# Minibinder mutants against a bacterial RelA/SpoT domain-containing protein

Target, a bacterial RelA/SpoT domain-containing protein: MTPKKLSRRAVCFYHRYGEELEAIRQLLHIQLEKLALACTLENRLPRKAIKVVSRTKELKNFLFKLEKMGWPEFYLPSEIIHDLVGARIVCWFQEDCYSMLDLLRDSKRLRLLADSIEDYNKSPKASGYRAIHIHCDVAYDQIVHLNNKHQIITGHMTCEIQIRSIFQDAWGELTHQMHYKMAEAERLQYNELVASLADRLSSEDKAATAIRNLLQKKNDKKQRGGFKDK

Starting binder: MKFKMTKEDFEEFVEQQKKSDDDWDFVDLGDLNDFDKWPRMVKLALAVALLEKGATEDQLDKGLDAIFNNATSEEFSSIFS

The two are predicted to dock like this:
Amino acid sequence: MTPKKLSRRAVCFYHRYGEELEAIRQLLHIQLEKLALACTLENRLPRKAIKVVSRTKELKNFLFKLEKMGWPEFYLPSEIIHDLVGARIVCWFQEDCYSMLDLLRDSKRLRLLADSIEDYNKSPKASGYRAIHIHCDVAYDQIVHLNNKHQIITGHMTCEIQIRSIFQDAWGELTHQMHYKMAEAERLQYNELVASLADRLSSEDKAATAIRNLLQKKNDKKQRGGFKDK
Amino acid sequence: MKFKMTKEDFEEFVEQQKKSDDDWDFVDLGDLNDFDKWPRMVKLALAVALLEKGATEDQLDKGLDAIFNNATSEEFSSIFS
């Protein structure tokens, strides 16, 4: 199948199903907000300590990805990519990134795909990129036309979730566009600078953890006679 | 009856692309001031935006053909005029 025919298929998909993608994004987003609320309540953190953002992948970005993949055949884009809907969880403290991961493991509404967990905090990318990446299956009511009737079946979409500290997120924002704007002559120096920056920001995550521990020690003193630690 | 692309429609799309700095899957968009130099995938995204604004499927088919045949801004615009 030609790139033009695949592009038309992608255009038609986004035109017809763009609102359904947005609905799936909203379902994912609210479930993650509820998990974030639970996490901050359990750990006695301000609600702002965990932020959830999400997006649907724009058509142009899907088409660029198709080109990078060599224009694989597909009927539905969800057959070949799993980040048509993506979410990002940004935590003040690295420990809460792992608390959110644990909550996602236990979630009854989002099905974490266990083999999908990639912990780049343990194995950073060469650029210095650190985060936790997972995939979750999101169930939704899908309307199908069968036997000249509209019927509702359970549809499923695999969505990508990235979990980052505020320092990892800041690194991503700072470095996001600069990689592609560097001339080839400066690219080696640029790569060394951003990797070094990532290492220093990882050290700031440790400093932030120390602040969190002081807060938890204060909370334990207020609760003398009850549970003292998370 | 036939959908006509306004200058405002075009400018709105361009402004949206400039604000769309999605750091999830960043792709260099190049110079958005010159349609003739846009990456093909950006031109395809414009075609979707026009379809959402009421362009017909016939205009979409002709638009896709024009994009893959490296049509100029004037040739592309004539499909939506």

All structures and mutation effects here come from computational prediction, not measurement.

## 1. Phe26→Tyr

In the starting binder, the first baseline, loop residue Phe26 rests against target His176, Gln177 and Tyr180. Predicted engagement of the target persists unchanged with tyrosine. The ring keeps Gln177 and Tyr180 but leaves His176, and the added hydroxyl seems to offer no net gain. Phe26 stays.

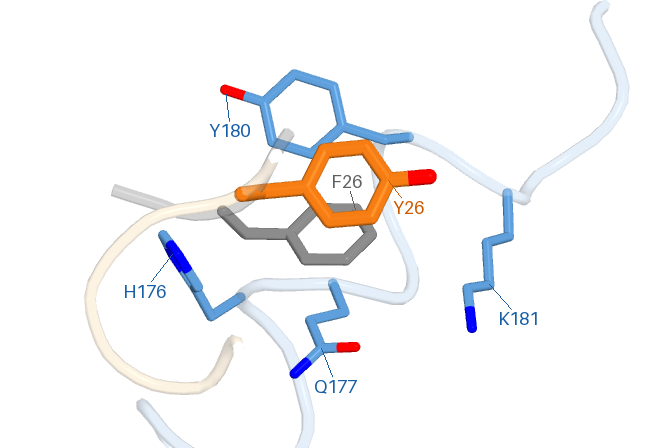
Phe26→Tyr beside target His176, Gln177 and Tyr180, with the old side chain gray, the new one orange and target residues blue. These views use one predicted model apiece and draw its polar contacts as dashes; the description keeps to bonds found in a majority of the models.

## 2. Trp24→Phe

Binder loop residue Trp24 lies across target strand residues Ser54, Arg55, Gly86, Ala87 and Arg88. With Trp24→Phe installed, the mutant is expected to be an equivalent binder. Phenylalanine covers the same patch plus target Val53, suggesting that a single aromatic ring suffices. Trp24 stays.

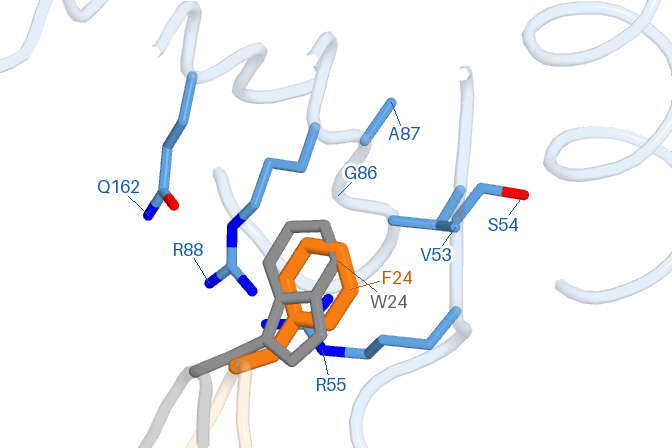
Trp24→Phe with target Val53 to Arg55 and Gly86 to Arg88.

## 3. Ser20→Lys

Binder loop residue Ser20 hydrogen-bonds to target Lys60. With Ser20→Lys in place, the binder matches the baseline in the prediction. Lysine instead forms a salt bridge with target Glu58, apparently an even exchange of polar contacts. Ser20 stays.

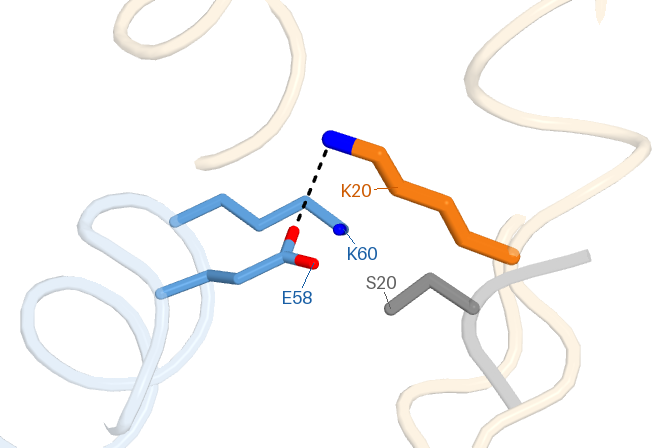
Ser20→Lys with target Glu58 and Lys60.

## 4. Gln17→Asp + Asp23→Phe

Gln17, in binder helix 1, hydrogen-bonds to target Lys60. Binder loop residue Asp23 forms a salt bridge with target Arg88 and sits against His176, with a backbone hydrogen bond to it. Together the mutations weaken predicted binding.

The mutant cannot be placed reliably on the target, so its contacts are unknown. Phenylalanine cannot keep the salt bridge, but either mutation could be responsible. Neither is kept.

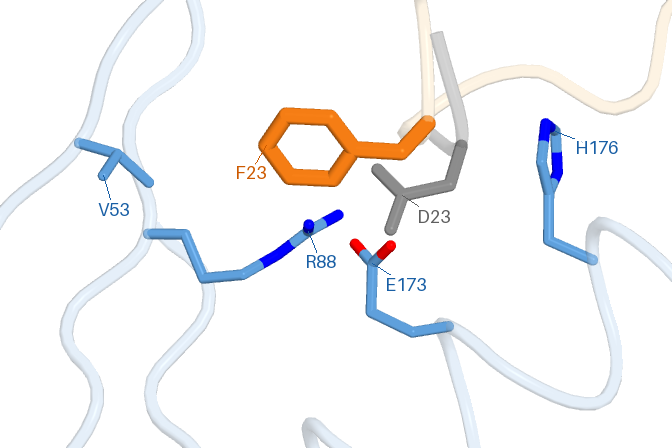
Asp23→Phe with target Val53, Arg88, Glu173 and His176.

## 5. Met41→Pro

Met41, near the start of binder helix 2, contacts target Leu63, Phe64 and Trp71. The mutant's computed binding is stronger than the baseline's.

Proline keeps Leu63 and Phe64 and trades Trp71 for Glu67, while binder Val42 gains contact with Phe64. A helix's first turn tolerates proline well, and the compact, rigid ring may let its neighbors settle against the target. This mutant becomes the baseline.

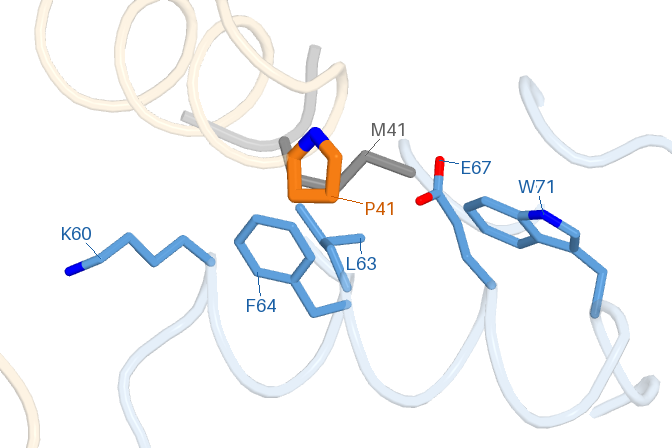
Met41→Pro with target Leu63, Phe64, Glu67 and Trp71.

## 6. Asp61→Gly

Asp61, in binder helix 3, forms salt bridges with target Lys4 and Arg8. Modelled engagement is essentially unchanged with glycine. Gly61 only grazes Arg8, and binder Arg40 and Pro41 lose target Glu67. These salt bridges may contribute little, as is common where water competes for the charges. Asp61 stays.

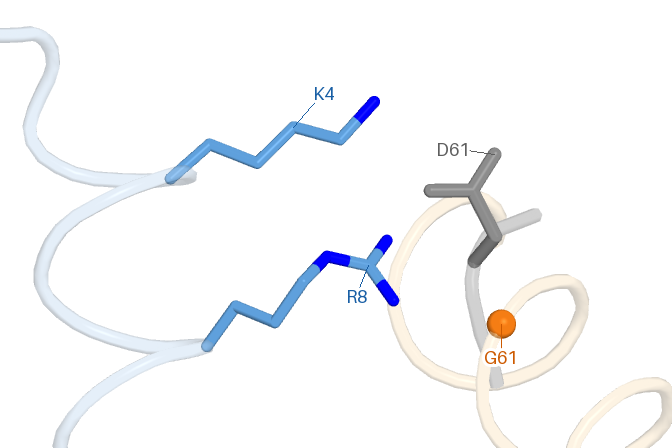
Asp61→Gly with target Lys4 and Arg8.

## 7. Pro41→Thr

Binder Pro41 sits against target Leu63, Phe64 and Glu67. With threonine installed, the mutant is predicted to be an inferior binder. Thr41 loses Glu67, binder Pro39 and Val42 leave target Phe64, and binder Gln17 no longer leans on target Lys60. A β-branched side chain, which forks next to the backbone, may fit this helix start poorly. Pro41 stays.

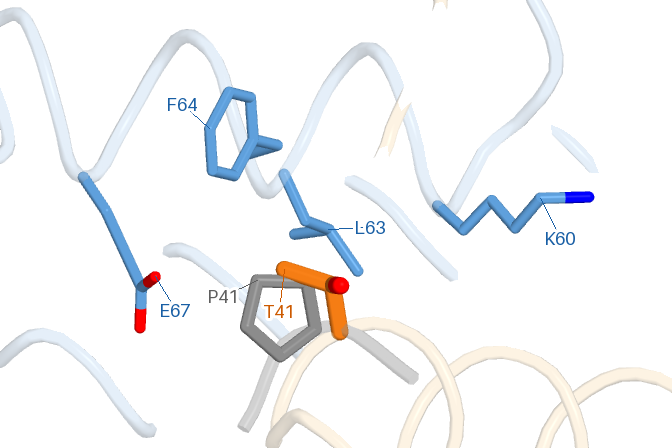
Pro41→Thr with target Lys60, Leu63, Phe64 and Glu67.

## 8. Pro41→Val

Valine now replaces binder Pro41 against target Leu63, Phe64 and Glu67. With it in place, the binder underperforms the baseline in the prediction. The Glu67 contact goes again, as do those of binder Pro39 and Val42 with Phe64. Valine resembles threonine without the hydroxyl, so shape is a likelier problem than polarity. Pro41 stays.

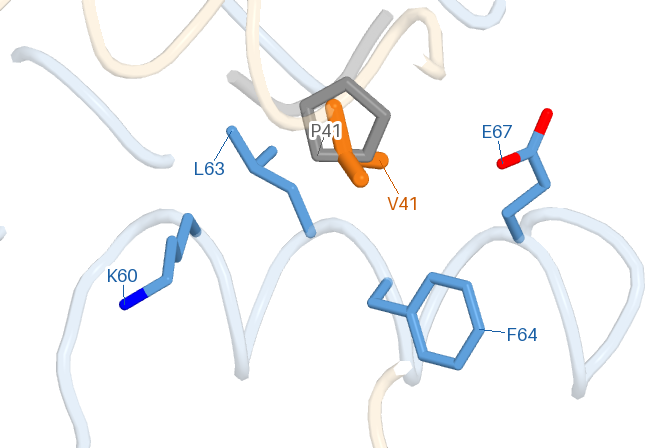
Pro41→Val with target Lys60, Leu63, Phe64 and Glu67.

## 9. Asp28→Ile

Binder loop residue Asp28 only brushes target Phe64. Asp28→Ile greatly weakens predicted binding.

Isoleucine finds no consistent partner. Binder Gln17 loses target Lys60 and binder Ser20 loses target Glu58, while binder Leu44 and Ala45 gain target Trp71 and Lys60, respectively. Such scattered changes suggest a shifted pose, perhaps because aspartate helps hold the loop's shape. Asp28 stays.

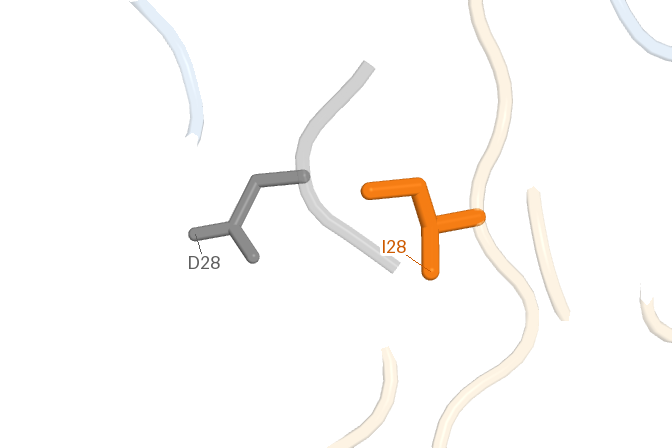
Asp28→Ile, with the old binder laid onto the new pose and no target residue near enough to draw.

## 10. Val27→Ser

Binder loop residue Val27 touches target Asn61 and Phe64. The serine mutant's modelled binding is stronger than the baseline's.

Ser27 only skims those residues and target Tyr180. Elsewhere, binder Asp25, Leu51 and Leu60 gain packing against target Lys57, His15 and Val11, respectively, while some polar contacts disappear. The binder may seat differently, but serine's own contacts do not explain the gain. Ser27 joins Pro41 in the baseline.

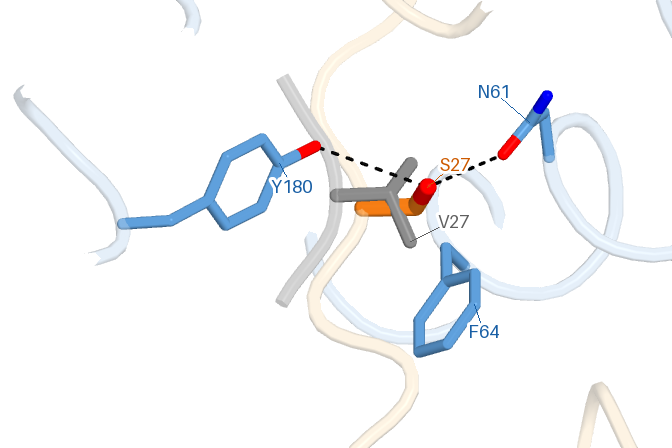
Val27→Ser with target Asn61, Phe64 and Tyr180.

## 11. Phe68→Ala

Phe68, in binder helix 3, covers target Pro3, Lys4 and Ser7. Predicted engagement wanes with alanine. Ala68 reaches only Lys4, binder Leu44 loses target Ser7, and binder Glu57 loses its salt bridge to target Arg8. A methyl group probably buries too little of this target helix. Phe68 stays.

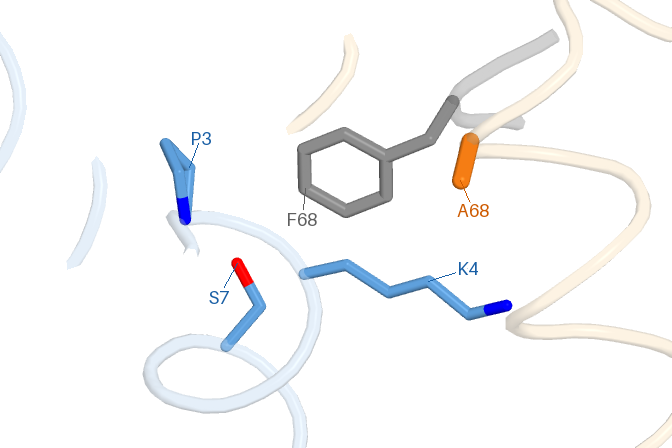
Phe68→Ala with target Pro3, Lys4 and Ser7.

## 12. Asp61→Glu

In the current baseline, binder Asp61 pairs with target Arg8. With glutamate installed, the mutant is expected to bind equally well. The longer acid keeps the salt bridge, though binder Asp25 loses its packing against target Lys57. Taken with the glycine mutant, this suggests a tolerant position. Asp61 stays.

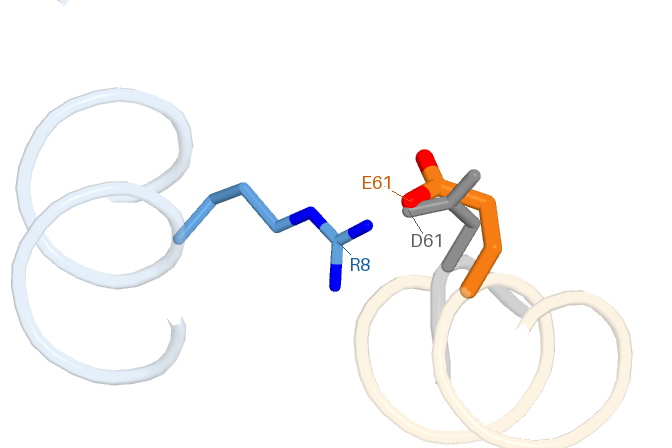
Asp61→Glu with target Arg8.

## 13. Leu44→Ile

Leu44, in binder helix 2, contacts target Ser7 and Leu63. With Leu44→Ile in place, the binder is predicted to outperform the baseline.

Isoleucine keeps only Leu63, and binder Leu51, Glu57 and Leu60 lose target His15, Arg8 and Val11, respectively. These losses leave the improvement unexplained, although the isomer's shape may simply fit better. Ile44 is carried forward with Ser27 and Pro41.

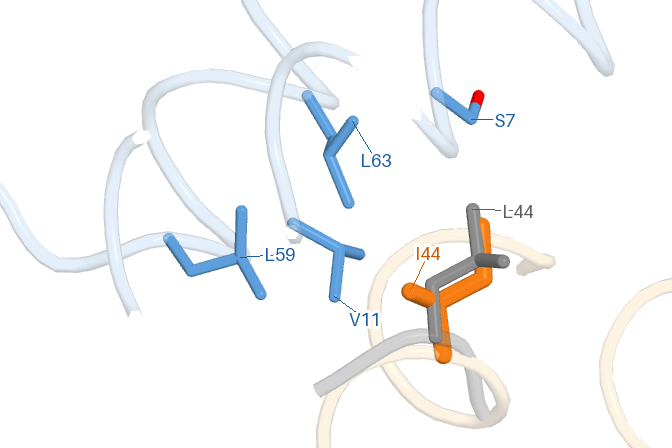
Leu44→Ile with target Ser7, Val11, Leu59 and Leu63.

## 14. Arg40→Asn + Phe68→Leu

Arg40, in binder helix 2, hardly reaches target Glu67, while binder Phe68 covers target Pro3, Lys4 and Ser7. The pair has no appreciable effect on computed binding.

Asn40 makes no lasting contact, and Leu68 touches only Lys4. Alanine had that same partner and fared worse, so hydrophobic bulk may be what matters, though the accompanying mutation clouds the comparison. Neither is kept.

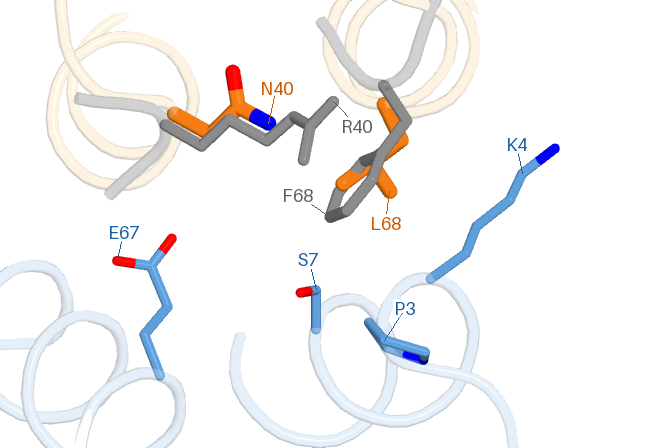
Arg40→Asn + Phe68→Leu with target Pro3, Lys4, Ser7 and Glu67.

## 15. Ser27→Val + Val48→Leu

Binder Ser27 now hydrogen-bonds to target Asn61, rests on Phe64 and makes a backbone hydrogen bond to Tyr180. Val48, in binder helix 2, contacts target Val11 and Leu59. The double mutant's predicted binding is stronger than the baseline's.

The restored Val27 keeps only Phe64. Leu48 retains valine's partners and extends to target Tyr14 and His15, while binder Leu51 and Leu60 regain target His15 and Val11. Fuller packing of this largely hydrophobic patch is a plausible reason, but neither mutation is tested alone on this baseline. Both are carried forward.

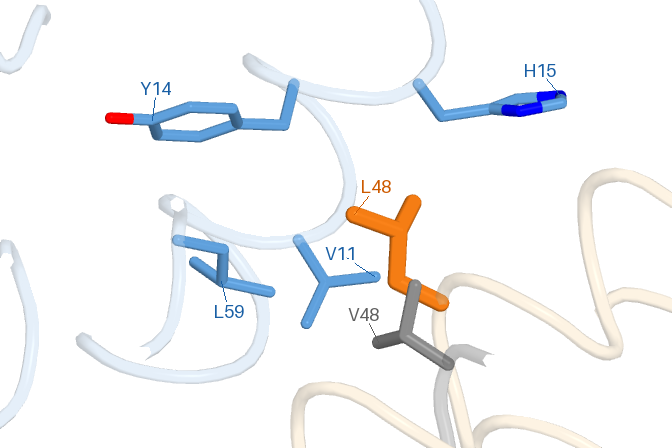
Val48→Leu with target Val11, Tyr14, His15 and Leu59.

## 16. Glu52→Asp

Glu52, in binder helix 2, lightly touches target Tyr14 and His15. Computed engagement holds steady with aspartate. The shorter acid hydrogen-bonds to His15, but such a peripheral bond may merely replace one to water. Glu52 stays.

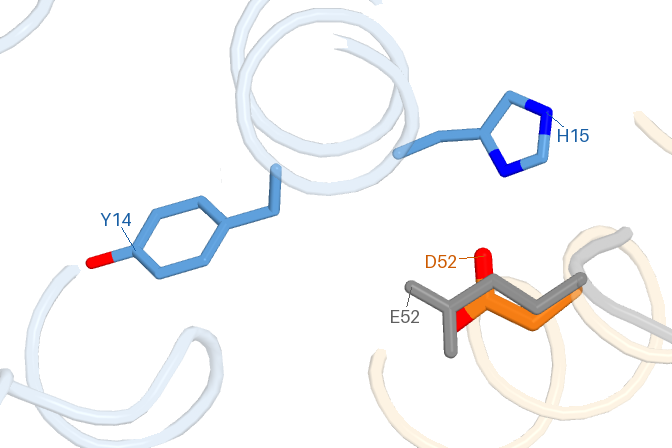
Glu52→Asp with target Tyr14 and His15.

## 17. Phe26→Tyr

Binder Phe26 still lies against target His176, Gln177 and Tyr180. With tyrosine installed on this baseline, the mutant is again predicted to be an equivalent binder. Tyr26 retains only Tyr180, suggesting some freedom in how the ring sits. Phe26 stays.

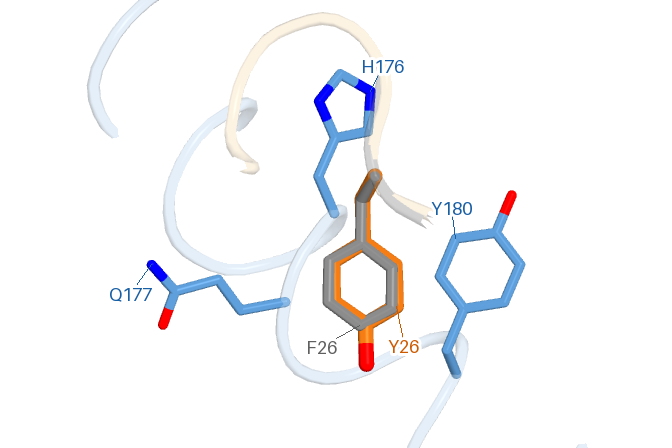
Phe26→Tyr with target His176, Gln177 and Tyr180.

## 18. Pro41→Tyr

Binder Pro41 now contacts target Lys60, Leu63, Phe64 and Glu67. With Pro41→Tyr in place, modelled binding matches the baseline.

Tyrosine keeps all but Glu67. Binder Pro39 and Val42 leave target Phe64, as they do with threonine and valine, so that loss alone cannot decide the outcome. Tyrosine is not β-branched, and its broad ring or a new contact between binder Phe26 and target Phe64 may compensate. Pro41 stays.

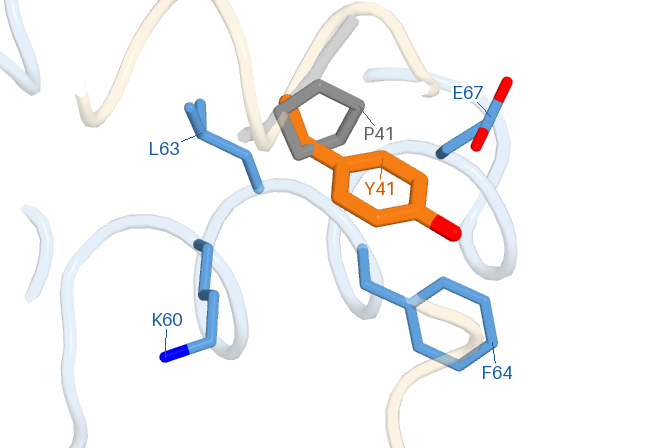
Pro41→Tyr with target Lys60, Leu63, Phe64 and Glu67.

## Final design

Mutant 15 is the best overall, with predicted binding far stronger than the starting binder's and a confidently modelled interface. It carries Met41→Pro + Leu44→Ile + Val48→Leu, all in helix 2, with position 27 back at valine.

Final binder: MKFKMTKEDFEEFVEQQKKSDDDWDFVDLGDLNDFDKWPRPVKIALALALLEKGATEDQLDKGLDAIFNNATSEEFSSIFS

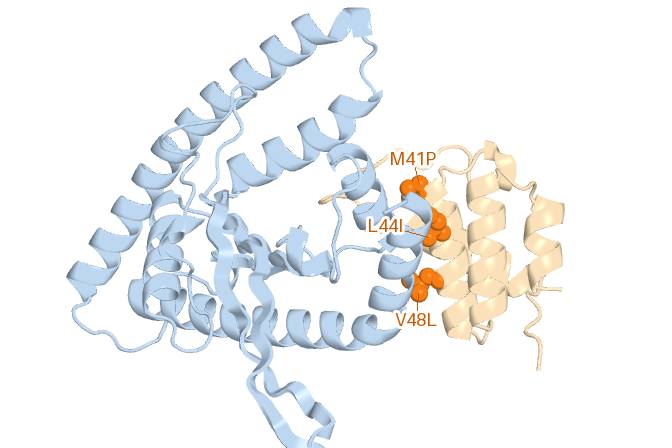
The final complex, with the target pale blue, the binder pale orange and side chains that differ from the start as orange spheres.

## What the predictions favor

The predictions favor a closely fitted hydrophobic face on binder helix 2. Pro41 sits against target Leu63 and Phe64, Ile44 against target Leu63, and Leu48 among target Val11, Tyr14, His15 and Leu59. Tyrosine also serves at position 41 in the final design, and the support for Leu48 comes from a double mutant.

In the binder loop, either aromatic residue tried suits position 24, over the target strands around Arg55 and Arg88, and the same holds at position 26, beside target Tyr180. Binder Asp25 pairs with target Arg55 and Lys57, and binder Gln17 hydrogen-bonds to target Lys60, though neither is tested alone. In helix 3, position 68 appears to need a bulky hydrophobic side chain near target Lys4. The substitutions tried at binder positions 20, 52 and 61 make little difference.

The predictions disfavor small β-branched residues at binder position 41, alanine at 68, and Gln17→Asp + Asp23→Phe together. Most strongly, they disfavor isoleucine in place of binder Asp28, a residue that scarcely meets the target yet may support the loop that does.